Interviewer: A tryptophan sits in a loop near the end of our target, a DUF3067 domain-containing protein from Cyanobacteriota.

The target sequence is: MTGQELRQMLIDKWGHSYDVQLRRSQGKIFLQVMWKYLEQASFPMTEDEYQAHLDTIANYLHALGGTMQVQTFITQTRDRPRLGKAVSIPLDLGERASEWIL

The starting nanobody is: EVQLVESGGGVVQPGGSLRLSCAASGFTLRYYPLYWYRQAAGIERELIASISRSGSAYYVKSVKGRFTISRDNSENTMYLQMNSLRAEDTGLYYCATLAVEKDTDLIIFHWGQGTLVTVSS

A model of the two together, with the target as the first chain:
Amino acid sequence: MTGQELRQMLIDKWGHSYDVQLRRSQGKIFLQVMWKYLEQASFPMTEDEYQAHLDTIANYLHALGGTMQVQTFITQTRDRPRLGKAVSIPLDLGERASEWIL
Amino acid sequence: EVQLVESGGGVVQPGGSLRLSCAASGFTLRYYPLYWYRQAAGIERELIASISRSGSAYYVKSVKGRFTISRDNSENTMYLQMNSLRAEDTGLYYCATLAVEKDTDLIIFHWGQGTLVTVSS
Repeated sequence: MTGQELRQMLIDKWGHSYDVQLRRSQGKIFLQVMWKYLEQASFPMTEDEYQAHLDTIANYLHALGGTMQVQTFITQTRDRPRLGKAVSIPLDLGERASEWIL
Repeated sequence: EVQLVESGGGVVQPGGSLRLSCAASGFTLRYYPLYWYRQAAGIERELIASISRSGSAYYVKSVKGRFTISRDNSENTMYLQMNSLRAEDTGLYYCATLAVEKDTDLIIFHWGQGTLVTVSS
């Protein structure tokens, strides 16, 4: 999955180029789909910065085998990003995840 | 302040070798996972190799067997040994690390500025 494919998946599911971030919580890694998106006038990244950000995230997911988990979760979820509530996608990286995050 | 500086890029013929360096400052490289990415013209930046905190290495299929990632903790420097270079290896090579921001638990990527590798006959 490329960054552009990730972007298109977000658009297809929820209608906008949503921001994403990786977060560690309780020893686990989550991909969070935030409620802010590129098409908002107040969005803090340019389109080029946003695309570079998504490319970075997508490459990380691919290298760690998380791509299918993200695709499956987004396809199946009935949740949507909304003000103050991200959609949090758990990534199962196995018991060695700490070797790669810190 | 976390800083990564790549060097060792250049022009080589197909089948040639280069050794890239990634000098780290502002942190002790030993305690962090480290990554090499490359970006060819018109293509998004792609991960090609990584090394975990414990020294376990990962390579994408297109470079496995040709590239070797390593680090020298005494020099606070990571390396990428690139052998059997091909035209498709041409691109800008970046080193990177991940950190977890203490106050937010966000995973932050720190990047170098890149070093150019050109493989042409």

How do they meet?

Designer: With sequential numbering along each chain, the binder's CDR1 and CDR2 loops touch that tryptophan, target W100, while CDR3 pairs with the target strand at L22 and R24. These structures and all effects on binding are a model's predictions, with nothing measured.

Interviewer: What does P33→I/S52→F/L98→F/V100→P do to the binder?

Designer: Binder P33 and S52 touch target W100, S52 also hydrogen-bonds to target E99, and binder L98 and V100 meet target Y60 and R24. Predicted affinity decreases. No reliable pose emerges, so the cause is unclear.

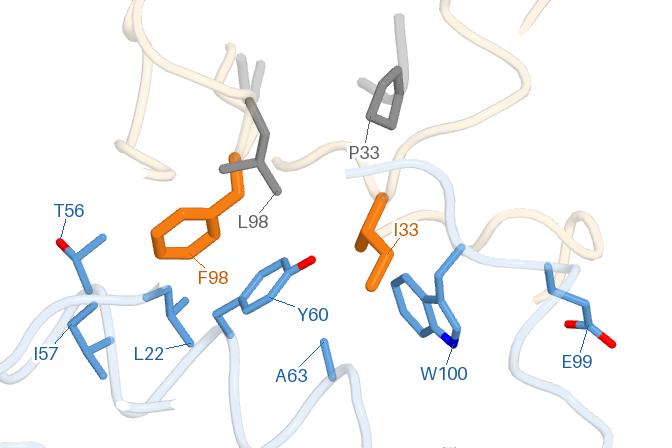
Binder L98→F and P33→I, old side chains gray and new orange, with target residues including Y60 and W100 in blue. Each close-up shows one of several predicted models, with close polar atoms joined by dashes; the description keeps to bonds found in a majority of the models.

Interviewer: And R53→A/S54→Q/I107→W?

Designer: CDR2's R53 and S54 hydrogen-bond to target E99, and CDR3's I107 nestles among target L22, R23, I29 and I101. By the model, this variant is less likely to bind. Its placement is uncertain; tryptophan may be too bulky, but the CDR2 mutations could equally matter.

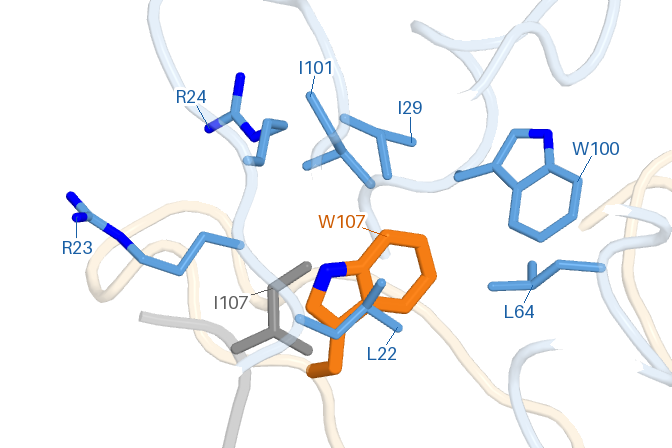
Binder I107→W with target L22, I29 and I101.

Interviewer: What about Y58→K/D103→E/L106→I/F109→Y?

Designer: CDR2's Y58 touches target A63. In CDR3, D103 has no stable partner, L106 meets target Q21 and R23, and F109 meets target L22, T56 and Y60. Computed binding goes down, without a dependable structure to explain why.

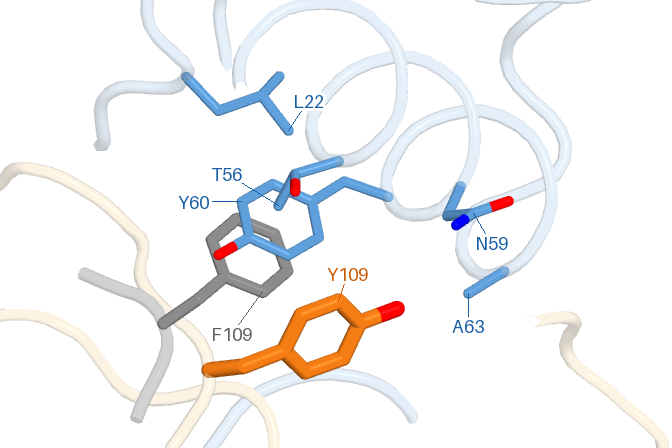
Binder F109→Y with target L22, T56 and Y60.

Interviewer: How does S50→F/R53→A/T104→Y/D105→Q fare?

Designer: Binder S50, R53 and T104 contact target W100, E99 and R23 respectively, and binder D105 forms a salt bridge with target R24. The mutations are predicted to weaken binding. The pose is unresolved, though removing two charges may contribute.

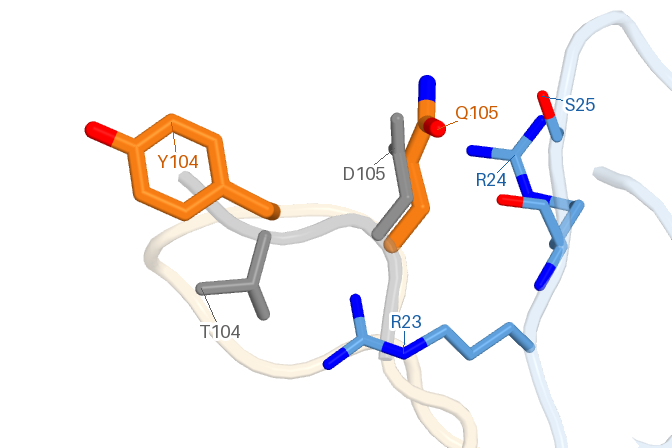
Binder D105→Q and T104→Y with target R23, R24 and S25.

Interviewer: And P33→I/Y58→K/D105→G?

Designer: The original residues meet target W100, A63 and R24 respectively. Predicted affinity is about unchanged, so the starting design stays. Binder I33 touches target I101, binder K58 has no lasting contact, and CDR2 loses hydrogen bonds to target S98 and E99. Binder G105 keeps the backbone bond to target R24, suggesting the salt bridge is dispensable in this combination.

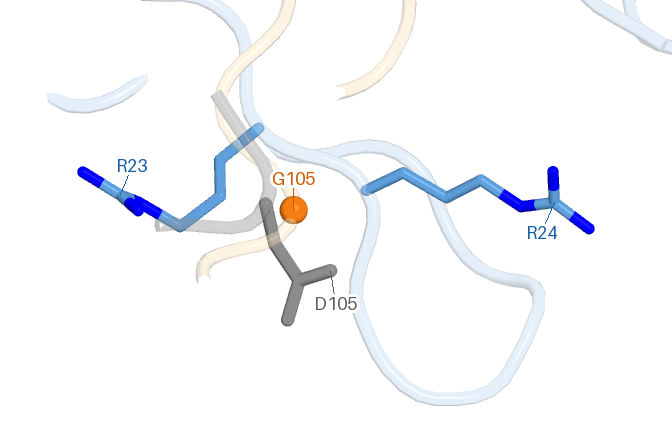
Binder D105→G with target R23 and R24.

Interviewer: What happens with I107→E alone?

Designer: Binder I107 pairs its backbone with target L22 and rests against target I29 and I101. The modelled interface deteriorates. No pose is trustworthy, but burying a carboxylate among those hydrophobic residues is probably costly.

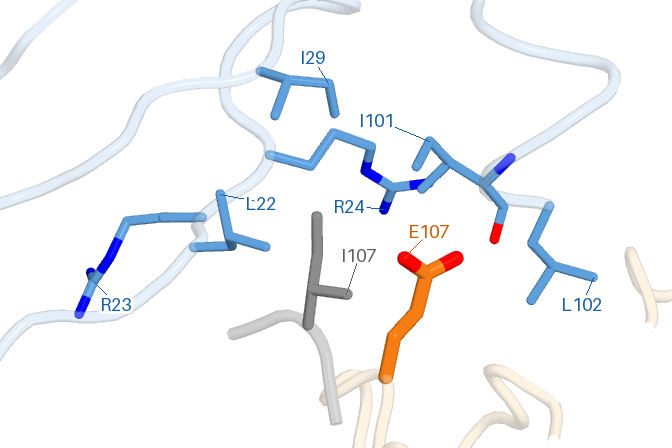
Binder I107→E, laid onto the earlier pose, with target L22, I29 and I101.

Interviewer: And Y31→E/Y58→M/T104→E?

Designer: CDR1's Y31 grazes target L102, binder Y58 meets target A63, and binder T104 has a backbone hydrogen bond with target R23. Computed binding goes down. With the geometry uncertain, no single mutation can be blamed.

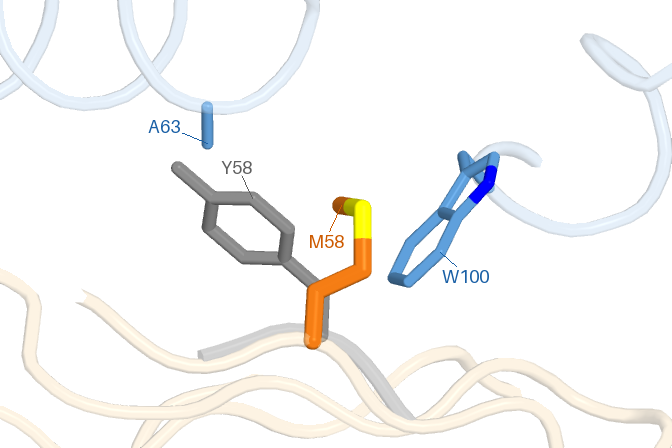
Binder Y58→M with target A63 and W100.

Interviewer: What of Y35→F/S52→G/S54→T/I107→R?

Designer: CDR1's Y35 brushes target Y60 and W100, both serines hydrogen-bond to target E99, and binder I107 occupies the patch around target L22. Predicted affinity decreases, and no clear pose forms. Tryptophan, glutamate and arginine at binder 107 all accompany losses, suggesting a preference for a moderate aliphatic side chain, though only glutamate is isolated.

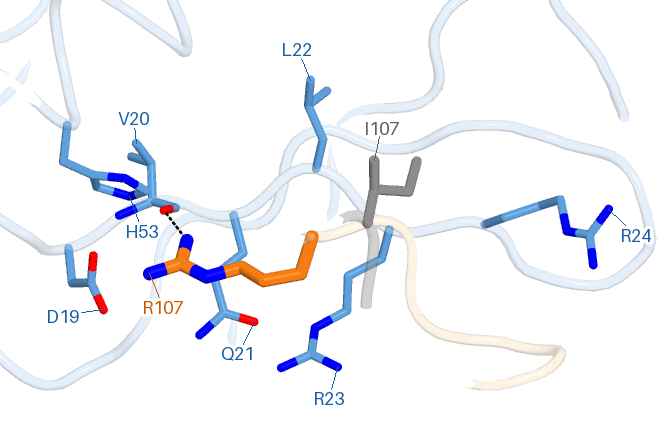
Binder I107→R with target Q21, L22, R23 and R24.

Interviewer: And P33→M/S56→Q/L106→I/F109→M?

Designer: Binder P33 touches target W100, and CDR2's S56 hydrogen-bonds to target R96. Binder L106 meets target Q21 and R23, and binder F109 meets target L22, T56 and Y60. The modelled interface improves, making this the best design so far.

The pose shifts. Binder M33 reaches target N59 and A63, binder Q56 loses contact, binder I106 retains target Q21, and binder M109 skims target T56. Binder S52 lets go of target E99, while binder F27 gains target L102 and binder Y32 gains target W100 and I101. Better hydrophobic coverage of the target's tail may explain the gain, which belongs to the set.

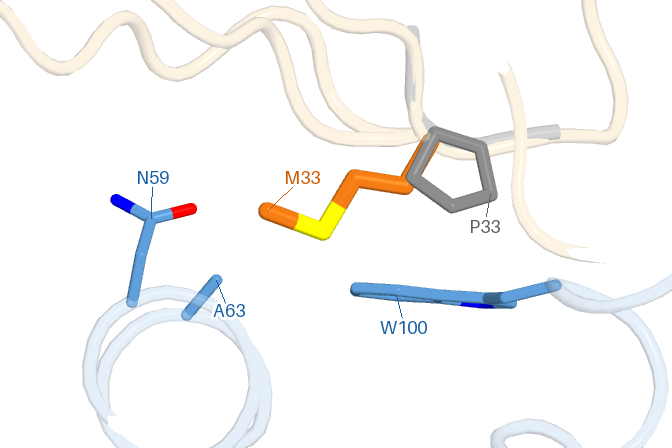
Binder P33→M, the old binder laid onto the new pose, with target N59, A63 and W100.

Interviewer: From there, what does Y58→K do?

Designer: Binder Y58 now rests on target N59. The mutation is predicted to weaken binding. Lysine only grazes target H62, and despite new packing elsewhere, binder Y37 and S50 lose hydrogen bonds to target T56 and N59. Those losses may be the cost in this setting.

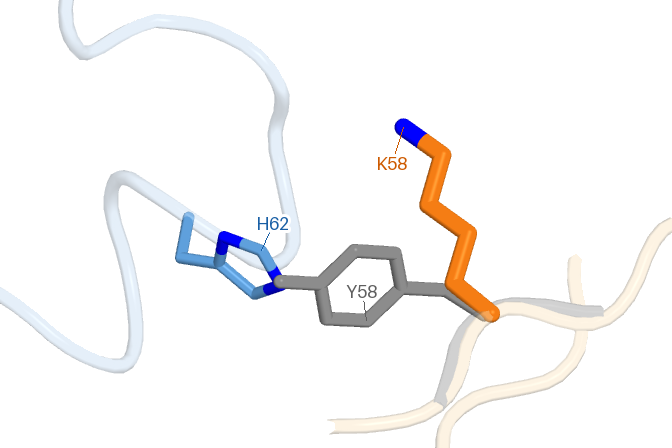
Binder Y58→K, the old binder laid onto the new pose, with target H62.

Interviewer: And Y35→M/S52→M/Y58→F/I106→T?

Designer: Binder Y35 lightly touches target N59 and Y60; the others meet target W100, N59 and Q21 respectively. Computed binding goes down sharply. No credible pose is available to locate the cause.

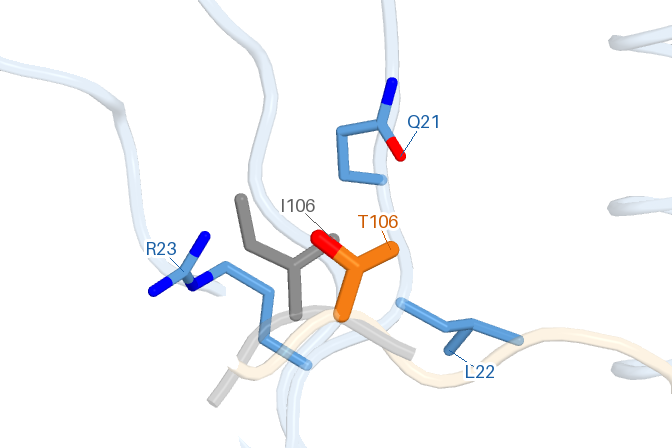
Binder I106→T with target Q21, L22 and R23.

Interviewer: How about S52→G/Y58→K/I108→T?

Designer: Binder S52 touches target W100, binder Y58 touches target N59, and CDR3's I108 has no consistent partner. Predicted affinity increases, and this becomes the best design so far.

Binder G52 and K58 make no lasting contacts, and T108 just brushes target Y60. Binder Y35 now packs against target A63, which binder M33 leaves, and hydrogen-bonds to its backbone. Framework Y37 switches its hydrogen bond from target T56 to N59. The gain may come from this reseating on the helix. Since Y58→K alone is unfavorable, its companions apparently matter.

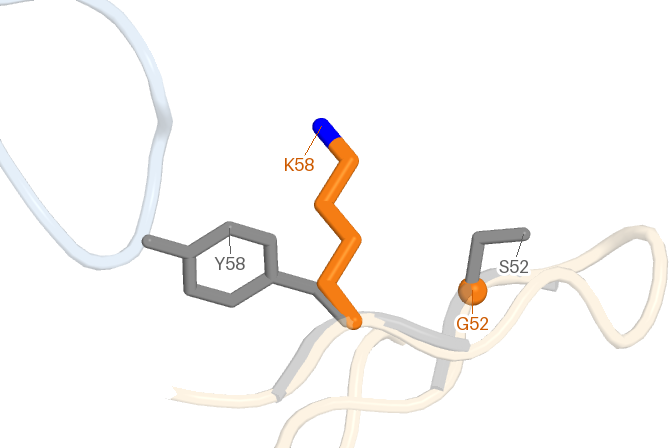
Binder Y58→K and S52→G, the old binder laid onto the new pose, with no target residue near enough to draw.

Interviewer: And Y32→R/L98→T/D105→S?

Designer: CDR1's Y32 covers target W100, I101 and L102. Binder L98 lies against target Y60, L64 and I101 and shares a backbone bond with target L102, as binder D105 does with target R24. By the model, the variant is far less likely to bind. Its pose is unsettled, but polar replacements at 32 and 98 plausibly suit that hydrophobic surface poorly.

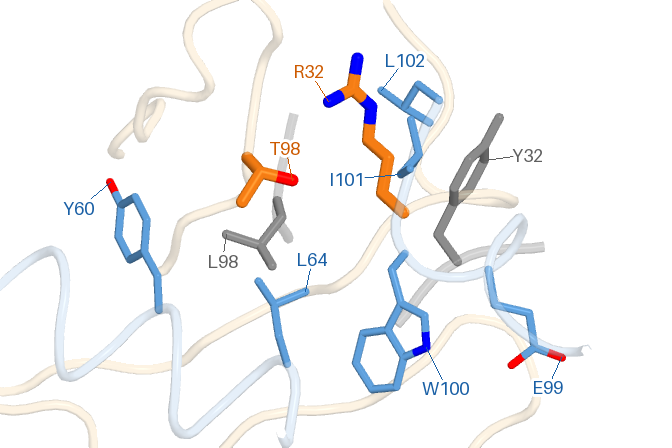
Binder Y32→R and L98→T with target Y60, L64, W100, I101 and L102.

Interviewer: What does Y32→L do?

Designer: It replaces the same tyrosine over target W100, I101 and L102. Predicted affinity increases greatly, giving a new best design so far. Leucine touches only target W100, which binder R53 stops touching. Contacts alone don't explain the gain; perhaps a smaller nonpolar side chain lets the target's tail settle better.

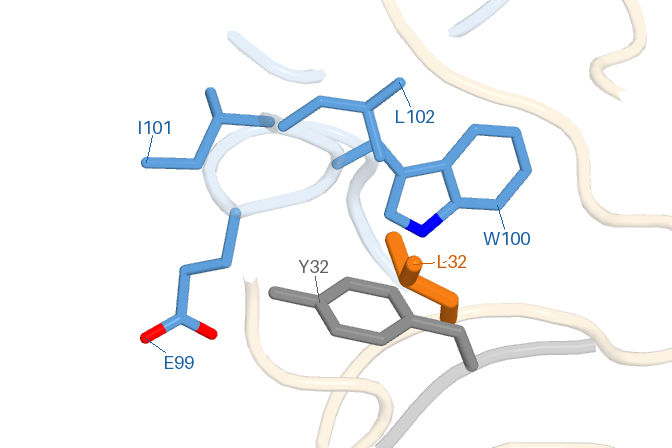
Binder Y32→L with target E99, W100, I101 and L102.

Interviewer: And R53→N?

Designer: Binder R53 now lies against target E95 and forms a salt bridge with target E99. The modelled interface deteriorates markedly. Asparagine holds no steady contact, and binder V2 loses target L102. A short, neutral side chain probably lacks the reach and charge this acidic loop needs.

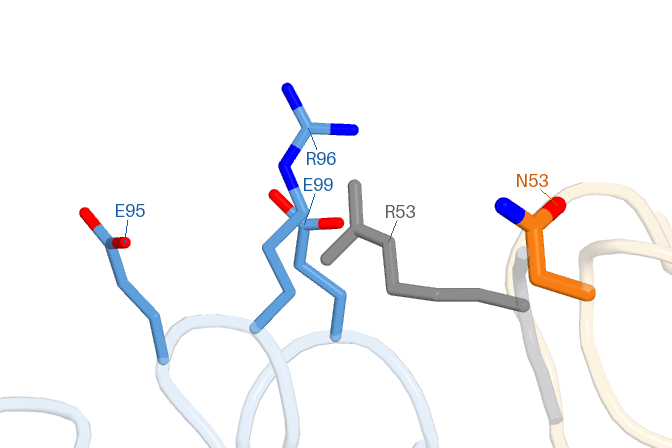
Binder R53→N with target E95, R96 and E99.

Interviewer: What about Y31→G/S54→G/M109→Y?

Designer: Binder Y31 touches target E99 and has a backbone hydrogen bond with target W100. Binder S54 has no regular partner, while M109 meets target Y60 through packing and a backbone hydrogen bond. Computed binding goes down steeply, leaving no convincing pose. The glycines may loosen their loops, or tyrosine may crowd the helix.

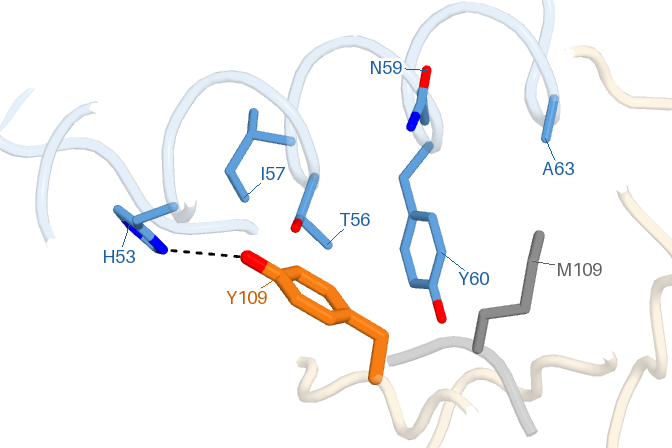
Binder M109→Y with target T56, N59 and Y60.

Interviewer: Which design comes out best overall?

Designer: The one carrying Y32→L/P33→M/S52→G/S56→Q/Y58→K/L106→I/I108→T/F109→M. By the model, it is far more likely to bind than the start, and its interface is confidently predicted.

Its sequence is: EVQLVESGGGVVQPGGSLRLSCAASGFTLRYLMLYWYRQAAGIERELIASIGRSGQAKYVKSVKGRFTISRDNSENTMYLQMNSLRAEDTGLYYCATLAVEKDTDIITMHWGQGTLVTVSS

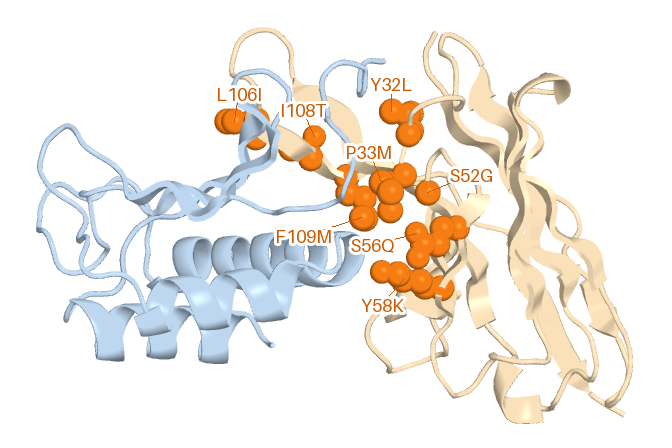
The whole final complex, target pale blue and binder pale orange, with side chains that differ from the start as orange spheres.

Interviewer: What does this target want from a binder?

Designer: The predictions favor nonpolar side chains around target W100, supplied by binder L32, M33, L98 and V100, with leucine clearly preferred to tyrosine at 32. They favor a long, positive residue at binder 53, facing target E95 and E99. Binder D105 and I107 pair their backbones with target R24 and L22, with an aliphatic side chain at 107. On the helix, binder tyrosines 35 and 37 hydrogen-bond to target A63 and N59, and binder M109 covers target Y60.

They disfavor glutamate at binder 107 and asparagine at 53. Less certainly, because those mutations come in groups, they also argue against bulk or positive charge at 107, polar replacements at 32 and 98, and tyrosine at 109.